Substitutions in a minibinder against a bacterial TUDOR domain protein

A tryptophan, set on a strand just before a glycine-rich turn, is the most distinctive residue of the site examined here. It belongs to the target, the hypervirulence associated protein TUDOR domain-containing protein from Alphaproteobacteria.

The target sequence was: MSKTYNKGTTVEWEWGNGTAKGEVQESFTEEVERQIDGNSVKRNADQDNPAYMIEQSDGSRVLKSHSELRKA

The 88-residue helical minibinder began as: SSVKDLLRDFLEKLSLKEAREVMRGYNSSPVDFVEAVRKLAKKRGIDVKRLVREIRKVIAQDPDEAAAIFGAVINEVLKKKEKKHHHD

In silico complex, binder last:
Amino acid sequence: MSKTYNKGTTVEWEWGNGTAKGEVQESFTEEVERQIDGNSVKRNADQDNPAYMIEQSDGSRVLKSHSELRKA
Amino acid sequence: SSVKDLLRDFLEKLSLKEAREVMRGYNSSPVDFVEAVRKLAKKRGIDVKRLVREIRKVIAQDPDEAAAIFGAVINEVLKKKEKKHHHD
Repeated sequence: MSKTYNKGTTVEWEWGNGTAKGEVQESFTEEVERQIDGNSVKRNADQDNPAYMIEQSDGSRVLKSHSELRKA
Repeated sequence: SSVKDLLRDFLEKLSLKEAREVMRGYNSSPVDFVEAVRKLAKKRGIDVKRLVREIRKVIAQDPDEAAAIFGAVINEVLKKKEKKHHHD
């Protein structure tokens, strides 16, 4: 089983020509759907590729898959 | 789309130097992109409430597509401003 990132871990992912980063708030090993900035956002997830709710420094949130992330 | 038109309209109101500042924020992070837009809007007295809402909406929906859209629009406007600024 893949290990999940713990709440509080800072992670990064690719953003255009740079990187984005944020702090893990919650992890999911099953399909997740959440309201983010007035949108219903859905992500597939399983034990091999969990999904994460991530909060950025301005308070905005994104859902990202484990495979898209690295520890910052 | 609506966010493309809003972003293009905003950027066209900026100087070349200011549009480059937006590009630098964009190249840094999505947070820095939004902060550059807010900062320059405040400096110029432009209401960007709807633009910022739409930017955040598309980032939440699909961050990779959002980055591609914003990058394309910023580059389009910069090219236009750089041509106007320079040649006869």

All structures were modelled, and every effect on binding should be read as a prediction, not a measurement. Each variant was built from the best design so far, called the baseline, and compared with it.

The first variant carried phenylalanine in place of Tyr26, lysine in place of Ser28 and tyrosine in place of Phe33. Judged against the starting design, its predicted hold on the target was far firmer. The start had no reliable placement on the target. Now Phe26, in the binder's second helix, lay against target Trp15 and made a backbone hydrogen bond to it, while Lys28 paired backbone to backbone with target Thr19. Tyr33, in the third helix, only grazed Trp15. No one substitution could be credited, and all three entered the baseline.

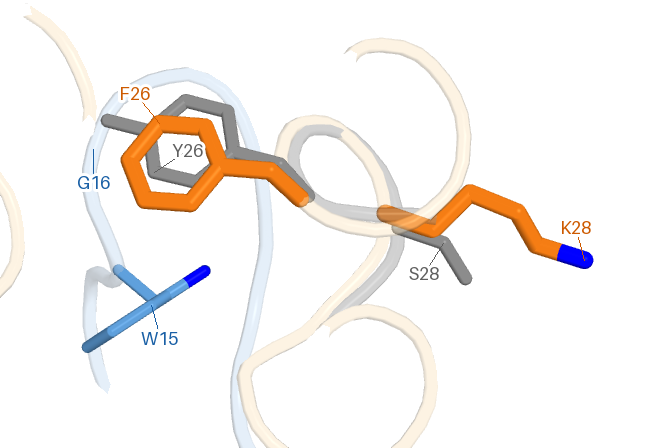
Phenylalanine in place of Tyr26 and lysine in place of Ser28 near target Trp15 and Gly16, with old side chains gray, new ones orange and target residues blue. Only one of the repeated predictions is pictured each time, with dashes for its possible hydrogen bonds; the text counts only contacts that most of the models share.

With tyrosine in place of Ser29, phenylalanine in place of Pro30 and histidine in place of Arg56, the binder was predicted to be a far looser partner. In the baseline, the loop residue Ser29 brushed target Trp15 and Thr19, and Pro30, opening the third helix, rested on Trp15 and Ala20. Arg56, in the fourth helix, met target Asp37 and formed a salt bridge with Asp58. The variant could not be placed with confidence, perhaps because of crowding by two aromatic rings, the loss of positive charge, or both.

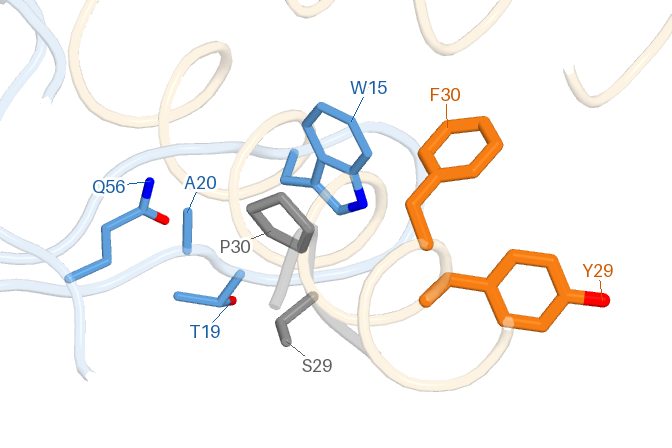
Tyrosine in place of Ser29 and phenylalanine in place of Pro30, overlaid on the baseline pose near target Trp15, Thr19 and Ala20.

The variant with tyrosine in place of Asn27 was computed to be much the weaker binder. Asn27, in the second helix, had shared a backbone hydrogen bond with target Gly18, and no dependable complex remained after the change. Since tyrosine has the same backbone groups, its bulk or conformational preference may have disturbed the approach to the target's turn.

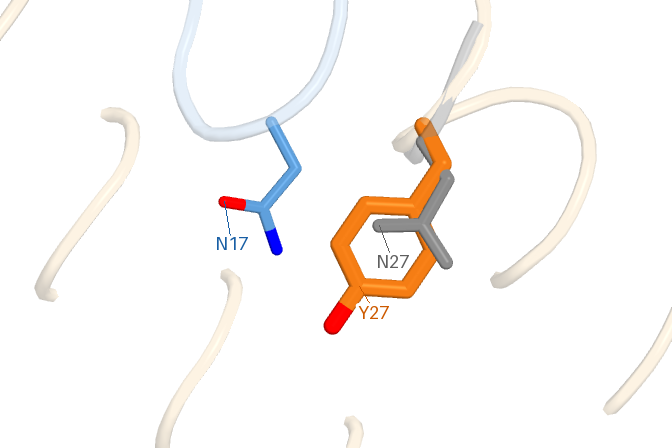
Tyrosine in place of Asn27, beside target Asn17.

The sequence containing serine in place of Phe26, glycine in place of Ser29 and lysine in place of Ala60 bound far more loosely in the model, with no convincing placement. It removed the ring that had met target Trp15, made the loop more flexible, and put a long, charged side chain where alanine had touched target Ile36. Any of these could have contributed.

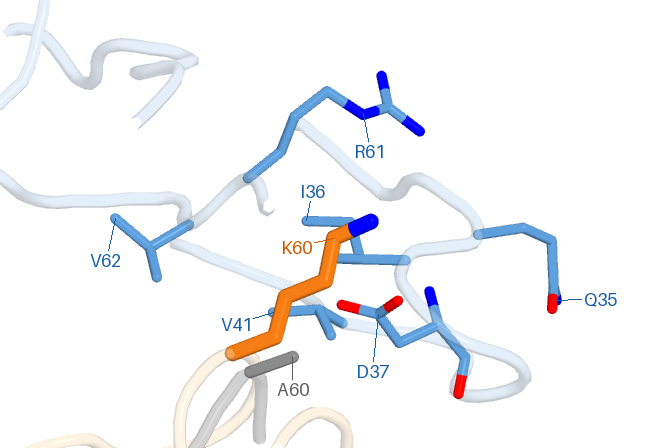
Lysine in place of Ala60, overlaid on the baseline pose near target Ile36, Asp37 and Val41.

The predicted affinity conferred by serine in place of Asn27, alanine in place of Arg56 and valine in place of Ile59 trailed far behind that of the baseline. Again the binding mode was uncertain. Alanine could not supply the salt bridge to target Asp58, valine shortened a side chain that had reached Trp15, and serine altered the residue bonded to Gly18, but their effects could not be separated.

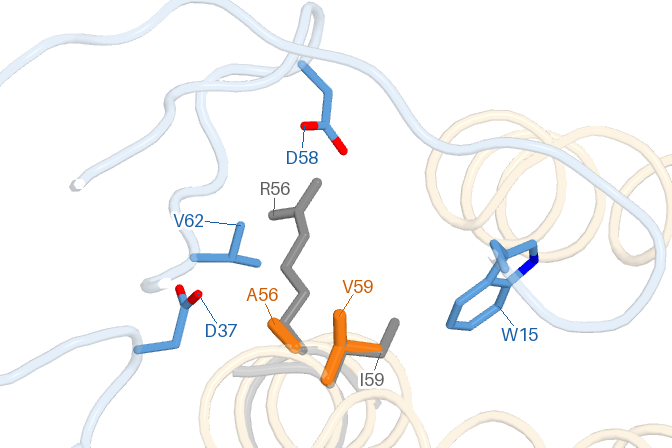
Alanine in place of Arg56 and valine in place of Ile59, overlaid on the baseline pose near target Trp15, Asp37 and Asp58.

It seemed from the prediction that the variant with glycine in place of Pro63 bound more strongly than the baseline. This fifth-helix proline had lightly touched target Trp15, Arg43 and Lys64. Glycine still skimmed Trp15 and Lys64, and binder Phe70 now settled against Trp15. Removing the rigid ring may have let the helix adjust. Gly63 was carried forward.

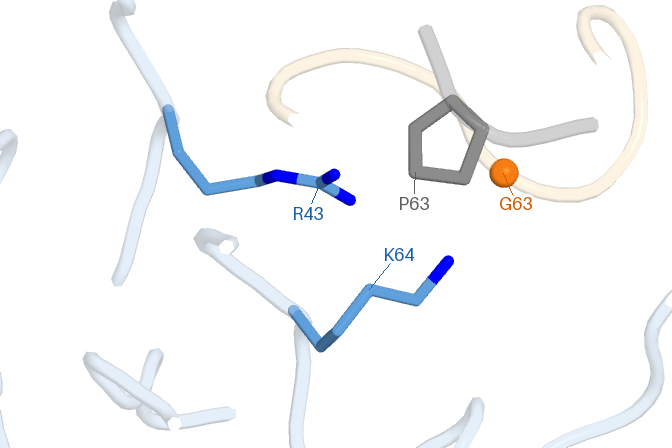
Glycine in place of Pro63, near target Arg43 and Lys64.

Judged against this new baseline, the variant with methionine in place of Ala60 had a looser predicted hold. Methionine kept the fourth helix's contact with target Ile36 and reached Val41 too, but a backbone hydrogen bond with target Leu63 disappeared. The larger side chain probably held the two backbones apart.

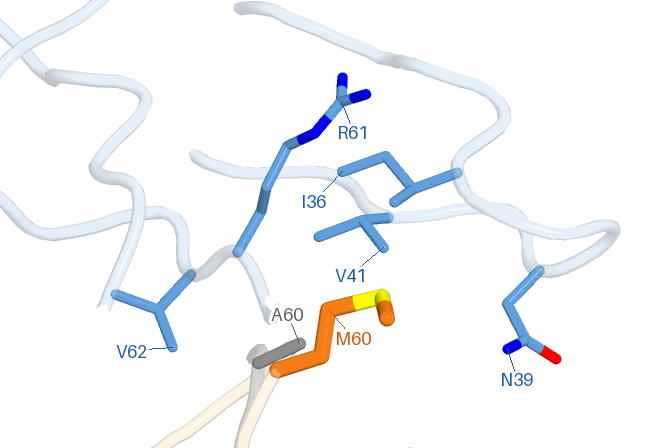
Methionine in place of Ala60, near target Ile36, Val41 and Val62.

Leucine in place of Gln61, also in the fourth helix, made the binder a looser partner in the model. Both residues lay against target Val41, but only glutamine's backbone bonded to target Arg43. The added hydrophobicity apparently did not make up for that hydrogen bond.

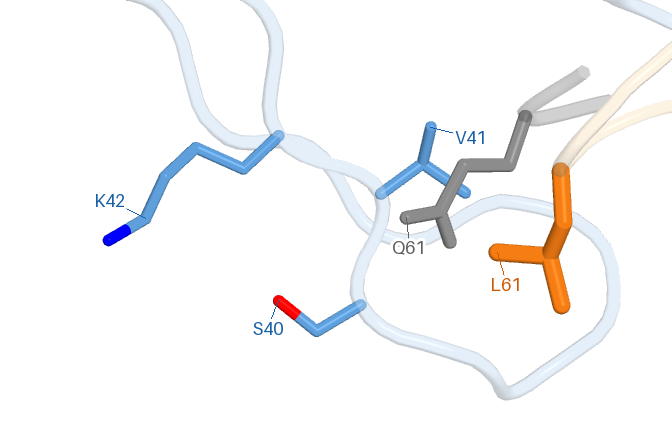
Leucine in place of Gln61, near target Ser40, Val41 and Lys42.

The variant with lysine in place of Ala68 was predicted to be neither stronger nor weaker. Neither residue at this fifth-helix position made lasting contact with the target. Binder Phe70 left target Trp15 at no evident cost, and the baseline stayed as it was.

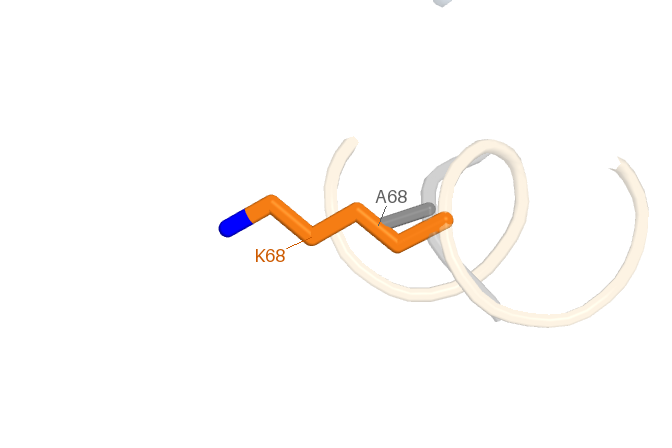
Lysine in place of Ala68, with no target residue near enough to draw.

The sequence containing arginine in place of Lys28, isoleucine in place of Glu35 and glutamate in place of Lys57 was predicted to bind far more loosely. Arg28 merely brushed target Thr19, without the earlier backbone bond, and binder Phe70 came away from Trp15. Position 35 remained outside the interface. Glu57 kept lysine's contact with target Asn39 and added a hydrogen bond. The lost backbone pairing offered a plausible explanation, though no substitution was isolated.

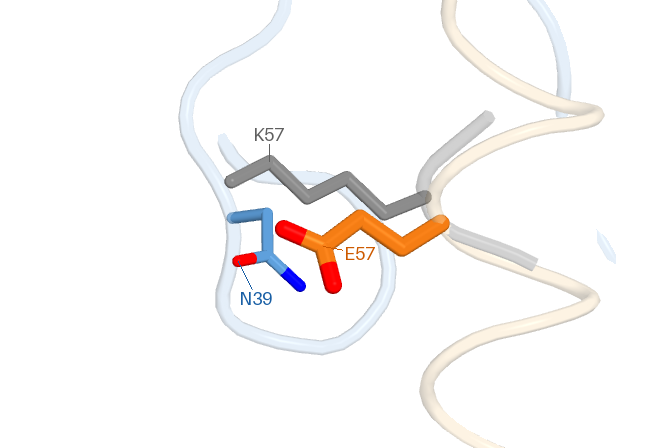
Glutamate in place of Lys57, beside target Asn39.

The computed affinity conferred by threonine in place of Lys28 roughly equalled that of the baseline. The backbone bond to target Thr19 survived, suggesting that it mattered more than lysine's charge or length. Lys28 was retained.

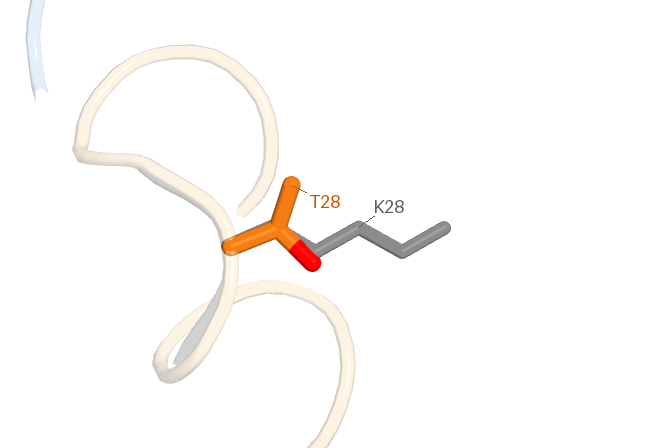
Threonine in place of Lys28, with no target residue near enough to draw.

The variant with tyrosine in place of Phe26, asparagine in place of Ser29 and proline in place of Gly63 seemed, in the model, to bind far less strongly. The contacts did not explain this. Tyr26 engaged target Trp15 as phenylalanine had, Asn29 and Pro63 added glancing contacts with target Ala20 and Arg43 respectively, and binder Gln61 gained a hydrogen bond to target Asn39. Given the earlier comparison at position 63, restoring proline probably accounted for part of the loss.

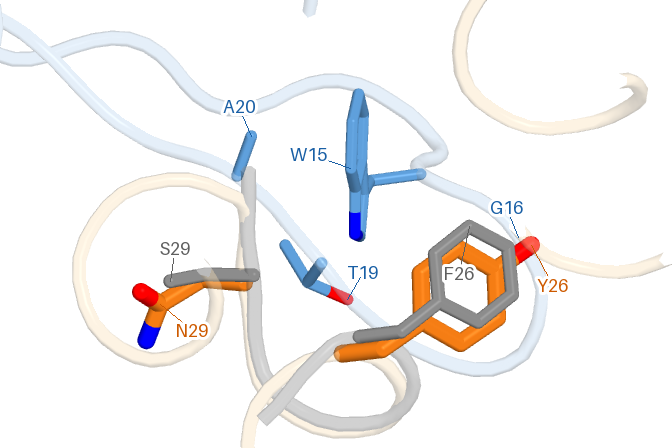
Tyrosine in place of Phe26 and asparagine in place of Ser29, near target Trp15, Thr19 and Ala20.

With leucine in place of Ser29, the binder's predicted hold was far looser. Serine had only skimmed target Trp15 and Thr19, yet leucine left no trustworthy complex. This loop position appeared to need a small polar residue, which was consistent with the combined variants carrying tyrosine, glycine or the larger asparagine there.

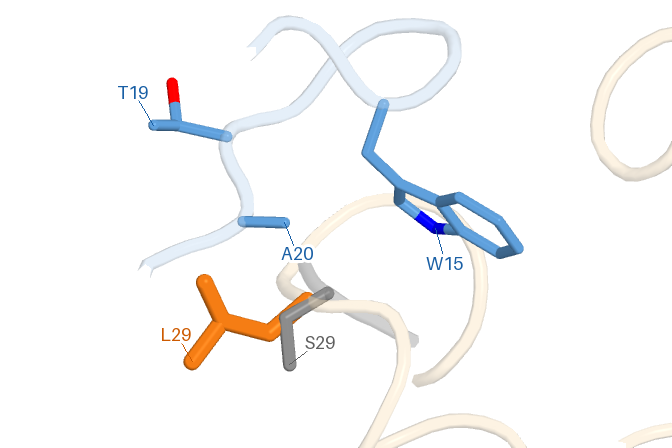
Leucine in place of Ser29, overlaid on the baseline pose near target Trp15, Thr19 and Ala20.

Lysine in place of Gly63 gave the target a looser predicted partner. Glycine's faint contacts with target Trp15 and Lys64 gave way to packing against Arg43 and Glu68. As both lysine and proline ranked below glycine, the position probably benefited from minimal bulk or a freer backbone.

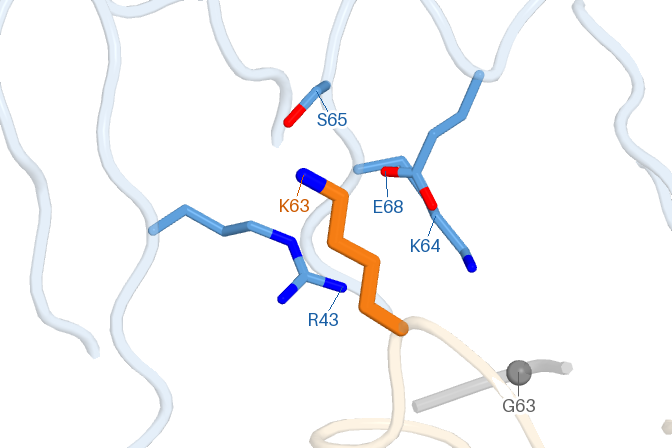
Lysine in place of Gly63, with the baseline overlaid on the variant's pose near target Arg43, Lys64 and Glu68.

The variant with alanine in place of Val58 was computed to be the stronger binder. Neither residue steadily touched the target, and binder Phe70 lost its contact with Trp15, so the interface offered no explanation. Alanine favors helices more than the beta-branched valine does, and may have steadied the fourth helix. Ala58 joined the baseline.

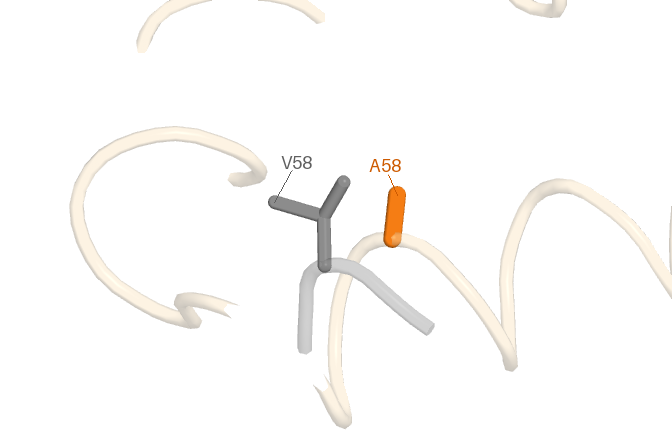
Alanine in place of Val58, with no target residue near enough to draw.

The sequence containing histidine in place of Pro30 bound far more loosely in the model. Proline had fitted against target Trp15 and Ala20, whereas the histidine variant had no secure placement. Like phenylalanine earlier, histidine was probably too large, and it lacked proline's restraint on the start of the helix.

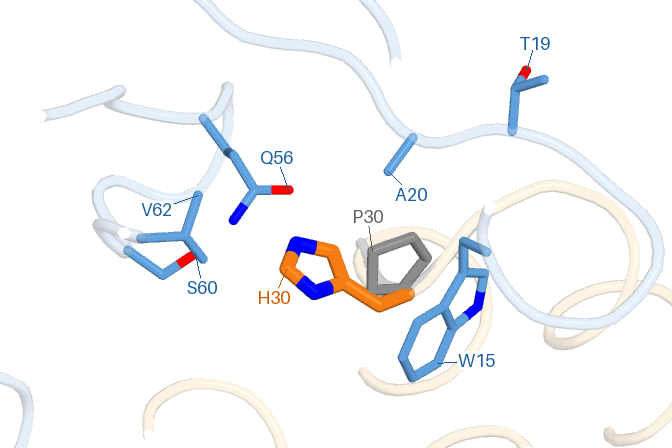
Histidine in place of Pro30, near target Trp15, Ala20 and Gln56.

The best design overall combined Phe26, Lys28, Tyr33, Ala58 and Gly63. It had a confidently modelled interface and was predicted to bind far better than the start.

Its sequence was: SSVKDLLRDFLEKLSLKEAREVMRGFNKSPVDYVEAVRKLAKKRGIDVKRLVREIRKAIAQDGDEAAAIFGAVINEVLKKKEKKHHHD

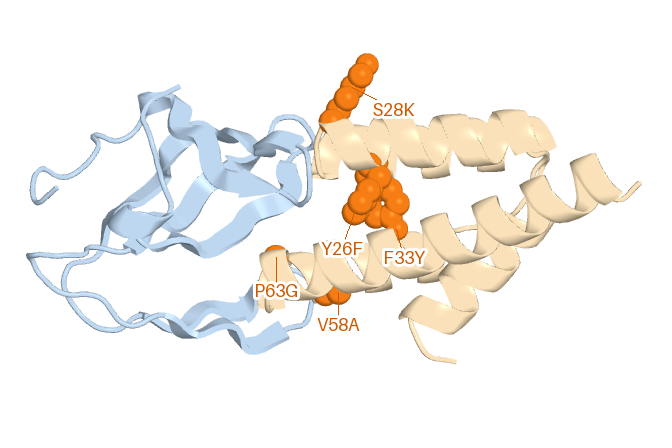
The final complex, with the target pale blue, the binder pale orange and the side chains that differ from the start as orange spheres.

Taken together, the predictions favored a binder that surrounded target Trp15 with nonpolar side chains, here Phe26, Pro30, Ile59 and Ala67, and paired the backbone of positions 27 and 28 with target Gly18 and Thr19. Asparagine suited position 27, and lysine or threonine suited 28. Binder Val31 lay against target Gln56 and Asp58. Along the fourth helix, the basic Arg56 and Lys57 met target Asp37, Arg56 bridged to Asp58, and Gln61 made a backbone bond to Arg43.

The predictions also favored small residues, namely serine at 29, alanine at 58 and 60, and glycine at 63. They weighed against bulky side chains at 27, 29, 30, 60 and 63, against leucine at 61, and against gaining side-chain contact at the expense of a backbone hydrogen bond.